Side-chain replacements in a minibinder against a Bacillus YolD-like protein

The site on this Bacillus YolD-like protein mixes aromatic side chains with acidic and basic ones. A binder must cover the nonpolar rings without leaving the nearby charges stripped of both water and partners.

Target sequence: MNNTGVPKMKGRGMVKWQPFASMPEQFAGIKQIVEEHTKIPRPILTQDAKEEIERELLESMKLQKTIMISYYQNGQILHETVVTKVIARQTRMVFFQDLFGFTLRLKFDDIVSVD

Starting binder, 75 residues: SNAEYIRMLLDFIRENLDDVYAYIVGDPALLSEVDDKARILRNAIRAGDVRLIIRHGEELARLIQEILDEMPPPQ

All structures and changes in binding described here are computed, not measured in the laboratory.

At the start, binder helices 1 and 2 meet the target's strands around F102 and R105, while helices 1 and 3 also touch target W17. Each candidate carries replacements in the binder and is compared with its parent, the working design, which is the best so far.

1. Grafting P28→E onto the starting design improves its predicted grip on the target. Neither residue makes a steady target contact from this helix 2 position, so contacts do not explain the gain. The pose shifts, and glutamate may suit the helix better than proline. E28 is carried forward.

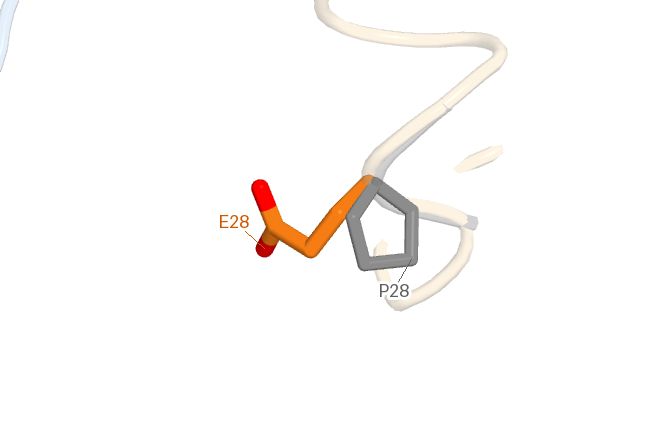
Binder P28→E, with the old side chain gray and the new one orange; target residues, blue in the close-ups, are too distant to appear here. Here and below, any dashes link polar atoms that lie close in one sampled model; a bond that most other predictions lack is treated as absent in the text.

2. Introduced into helix 2, D35→W is a large setback for predicted binding. D35 forms a salt bridge with target R105, whereas the candidate cannot be placed reliably on the target. Losing the charge, adding a bulky ring, or both may be responsible. D35 stays.

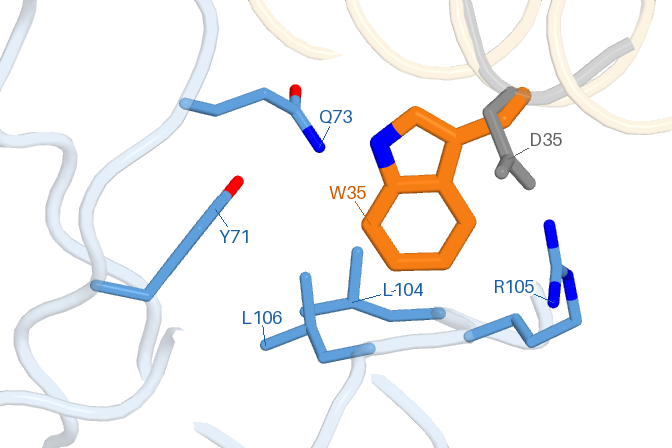
D35→W overlaid on the earlier pose, near target Y71, Q73 and R105.

3. Evaluated with D18→H and D35→R, the binder is predicted to bind far more weakly than the working design. D18 in helix 1 pairs with target K85 and hydrogen bonds to target T103, while D35 pairs with target R105. No dependable pose emerges without them. Arginine may repel R105, but the two effects cannot be separated, and neither replacement is kept.

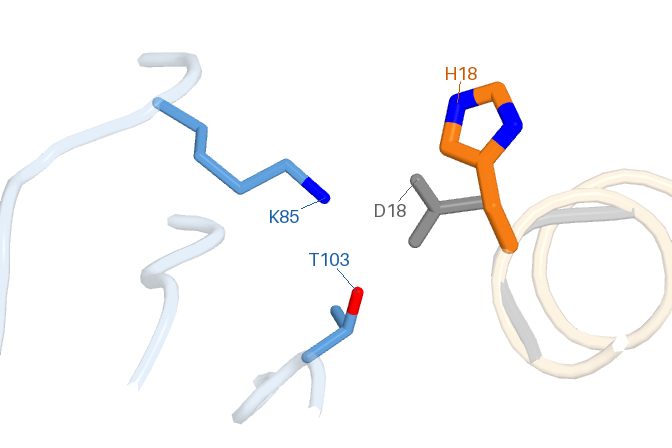
D18→H overlaid on the earlier pose, near target K85 and T103.

4. Following R39→L in helix 2, the target is expected to be bound less well than by the working design. The arginine hydrogen bonds to target Q73 and rests against L78, although it lies near the like charge of target K31. In a shifted pose, leucine only packs against Q73. The lost contacts seem to outweigh any relief from repulsion, and R39 stays.

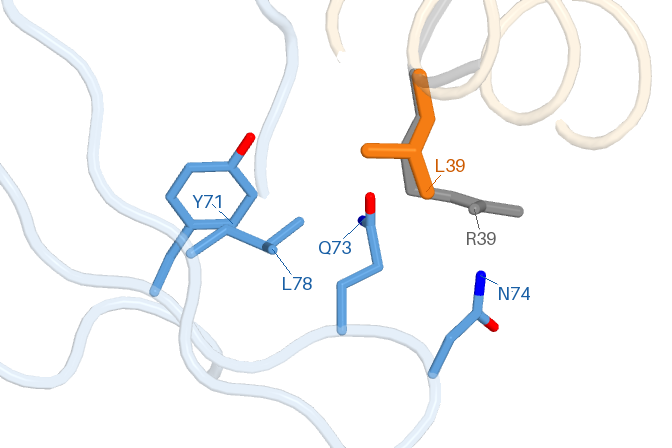
R39→L among target Y71, Q73, N74 and L78.

5. In the candidate with I13→Y and D35→S, modelled recognition of the target is far poorer. I13 in helix 1 lies against target F102, and D35 bridges to target R105; the candidate's placement is uncertain. Tyrosine may crowd the ring and serine lacks the charge, so either could contribute. Both are dropped.

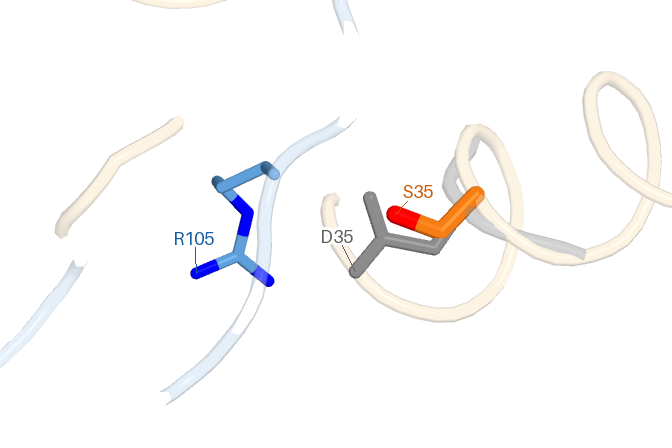
D35→S overlaid on the earlier pose, beside target R105.

6. Under R14→I and R39→Y, computed affinity moves sharply downward. R14 in helix 1 hydrogen bonds to the backbone of target F100 and lies along G101 and F102, while binder R39 bonds to target Q73. The candidate has no trustworthy pose. Isoleucine cannot make a side-chain hydrogen bond, but its share of the loss is not isolated. Both arginines remain.

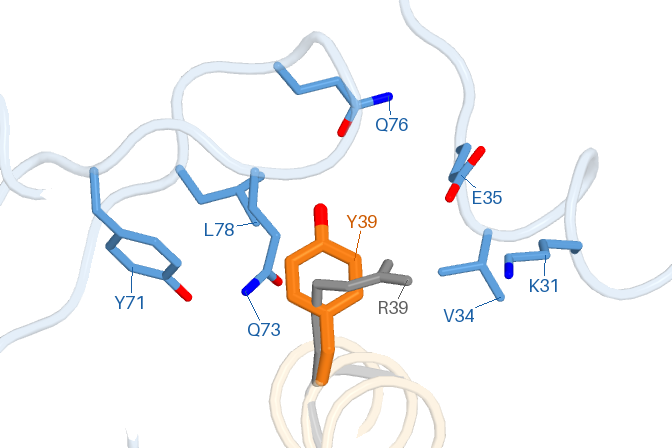
R39→Y overlaid on the earlier pose, near target K31, Q73 and L78.

7. Grafting Y21→A onto the working design greatly loosens its predicted grip. This helix 1 tyrosine spreads over target F95, T103 and R105, and with alanine the binding arrangement is unresolved. A methyl group probably covers too little of the strand surface. Y21 is retained.

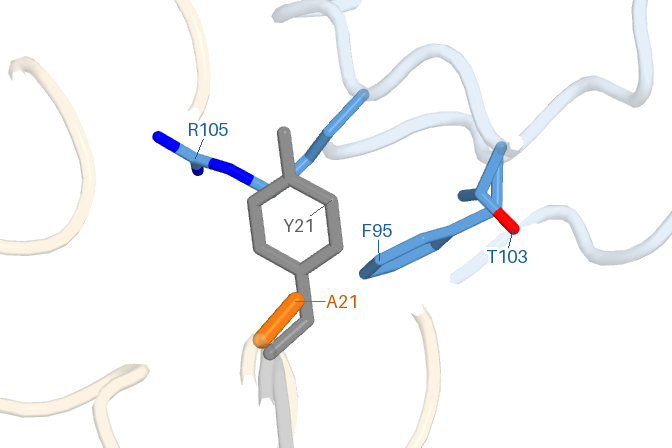
Y21→A overlaid on the earlier pose, facing target F95, T103 and R105.

8. Introduced alone, D18→Q is a setback for computed binding. The salt bridge to target K85 and hydrogen bond to T103 give way to a glancing contact with T103. The pose shifts, and binder R14 loses its bond to the target F100 backbone. The acid appears to hold helix 1 in register, consistent with candidate 3, and D18 stays.

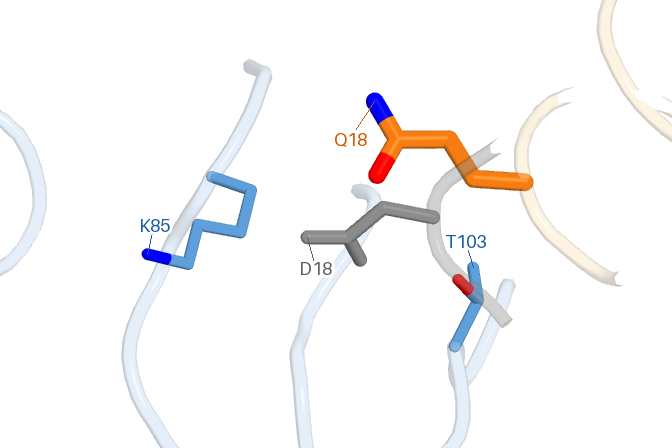
D18→Q beside target K85 and T103.

9. Evaluated with R42→V, the binder is expected to bind much more weakly. From helix 2, R42 forms salt bridges with target E80 and D98 and packs against F100 and L104. The valine candidate finds no reliable placement, plausibly because a short, neutral side chain offers neither the reach nor the charge. R42 is kept.

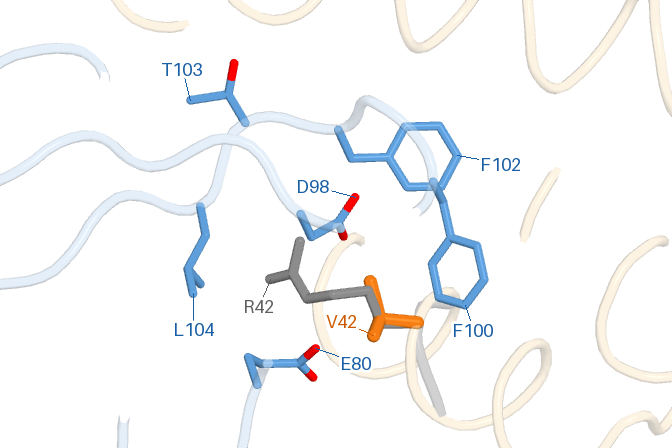
R42→V overlaid on the earlier pose, among target E80, D98, F100 and L104.

10. Following L31→W in helix 2, the target is predicted to be bound far less well. Leucine sits against target R105, whereas the tryptophan's contacts cannot be assigned with confidence. The indole may be too large for the space beside that arginine. The replacement is discarded.

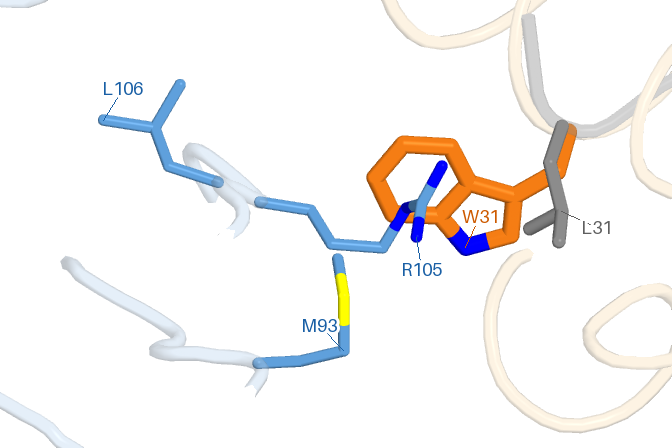
L31→W overlaid on the earlier pose, near target M93, R105 and L106.

11. In the I45→V candidate, predicted recognition of the target is better. Both side chains contact target F100 and F102 from helix 2. Binder R42 gains a hydrogen bond to the target T103 backbone and binder R46 now meets F100, although binder R39 leaves target L78. The smaller residue may let its neighbors settle closer. V45 joins E28 in the working design.

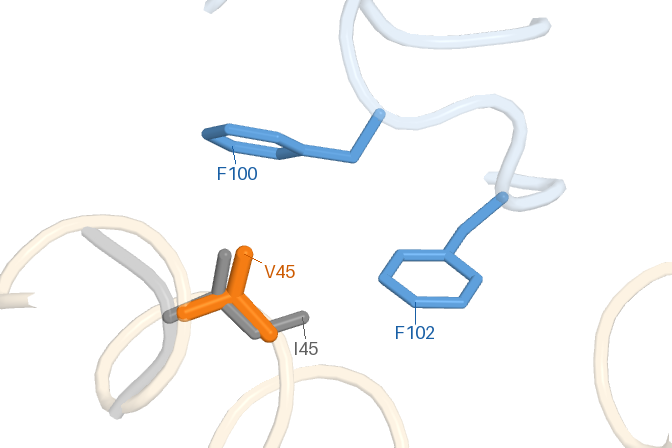
I45→V against target F100 and F102.

12. Under R14→F, modelled affinity falls steeply. The arginine bonds to the target F100 backbone and covers G101 and F102, while the candidate's pose is uncertain. Phenylalanine could pack but cannot donate that bond. Together with candidate 6, this suggests that nonpolar bulk is insufficient here. R14 stays.

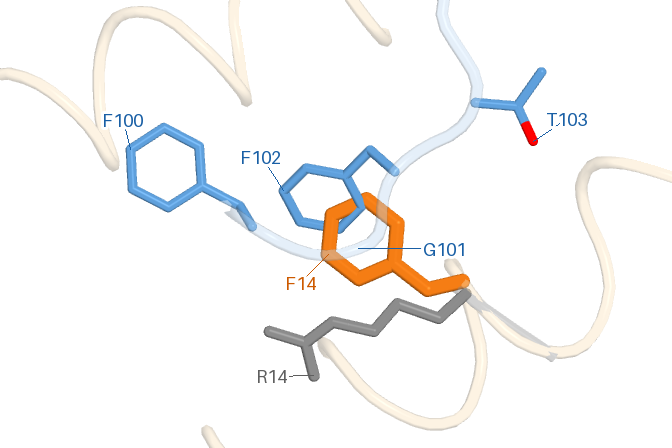
R14→F overlaid on the earlier pose, beside target F100, G101 and F102.

13. Grafting M8→E and L31→A onto the working design greatly improves its predicted grip. In helix 1, M8 has no steady target contact and E8 just grazes target M14. A31 only brushes target R105, against which leucine packs. The pose shifts: binder E28 gains a salt bridge to R105, binder D35 packs against it, and binder R42 adds packing with target D98. Alanine may make room for the acids around R105, which would fit the tryptophan result, but neither replacement is tested alone. Both are carried forward.

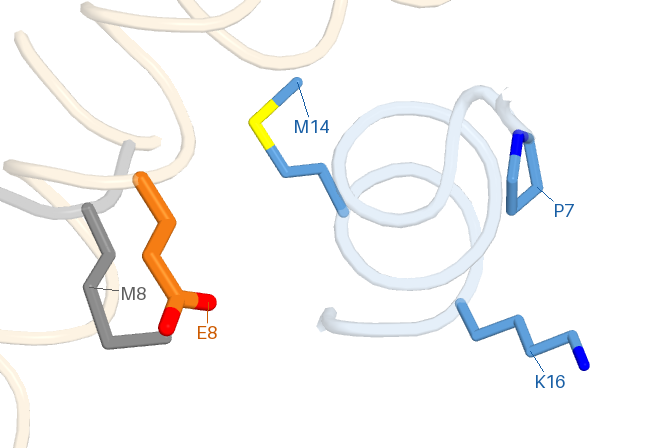
M8→E near target P7, M14 and K16.

14. Introduced into helix 3, R62→D is roughly neutral for predicted binding. Neither residue holds a lasting target contact. As the pose shifts, binder R39 loses its bond to target Q73 and binder R42 its packing with target E80; the contacts do not explain why this costs so little. The working design keeps R62.

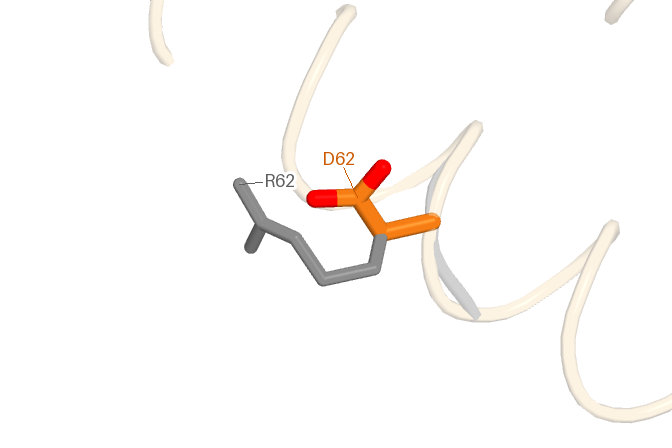
R62→D, with no target residue near enough to be drawn.

15. Evaluated with D69→T, the binder is computed to bind about as strongly as the working design. In helix 3, D69 only skims target R12, and threonine has no steady partner in the shifted pose. So marginal a contact probably contributes little. D69 remains.

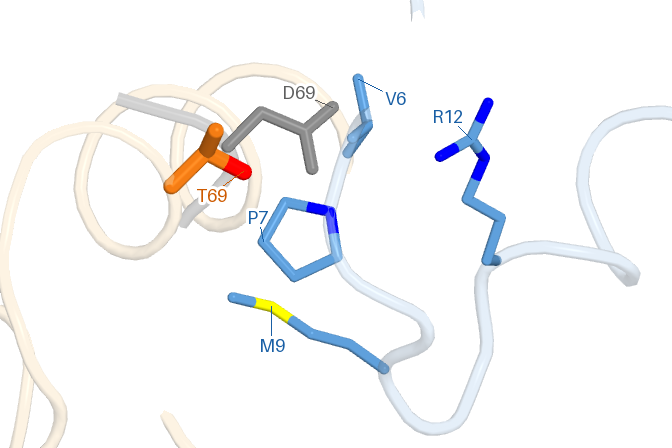
D69→T with target V6, P7, M9 and R12.

16. Following L17→H in helix 1, the target is expected to be bound much less well. Leucine rests on target T103, and the histidine candidate yields no convincing pose. A polar, flat ring may fit poorly where an aliphatic side chain packs. L17 is retained.

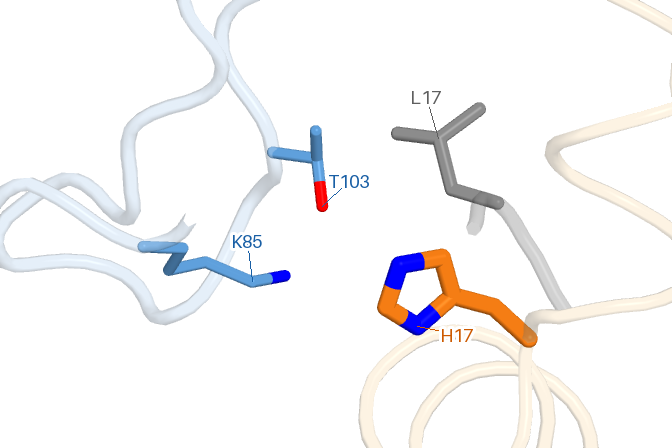
L17→H overlaid on the earlier pose, near target K85 and T103.

The best design overall is candidate 13, which carries M8→E, P28→E, L31→A and I45→V. It is predicted to bind far better than the start, and its interface is modelled with confidence.

Final binder: SNAEYIRELLDFIRENLDDVYAYIVGDEALASEVDDKARILRNAVRAGDVRLIIRHGEELARLIQEILDEMPPPQ

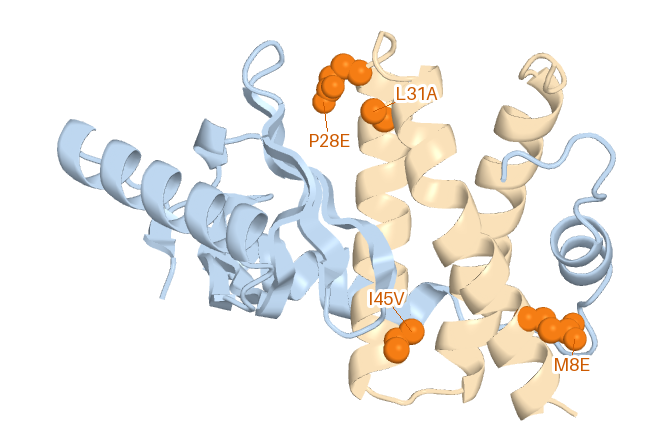
The final complex, with the target pale blue, the binder pale orange and the side chains that differ from the start as orange spheres.

The predictions favor a binder that covers target F100 and F102 with aliphatic side chains and matches the surrounding charges. Binder L10, I13, L41 and V45 provide the cover, with valine preferred to isoleucine at 45. Alongside, leucine at 17 packs against target T103, and a broad aromatic residue at 21 spans target F95, T103 and R105.

The favored polar partners are an acid at binder position 18 for target K85, acids at 28 and 35 for target R105, and arginine at 42 for target D98 and E80. Arginines at 14 and 39 supply hydrogen bonds to the target F100 backbone and Q73, although the latter bond can be lost with little predicted cost. A small residue at 31 appears helpful, with the caveat that alanine is tested only together with E8. Binder positions 62 and 69 tolerate the replacements tried. The predictions argue against neutralizing or reversing the paired charges, exchanging the arginines at 14, 39 or 42 for nonpolar residues, truncating Y21, putting histidine at 17, and placing bulky rings beside target R105.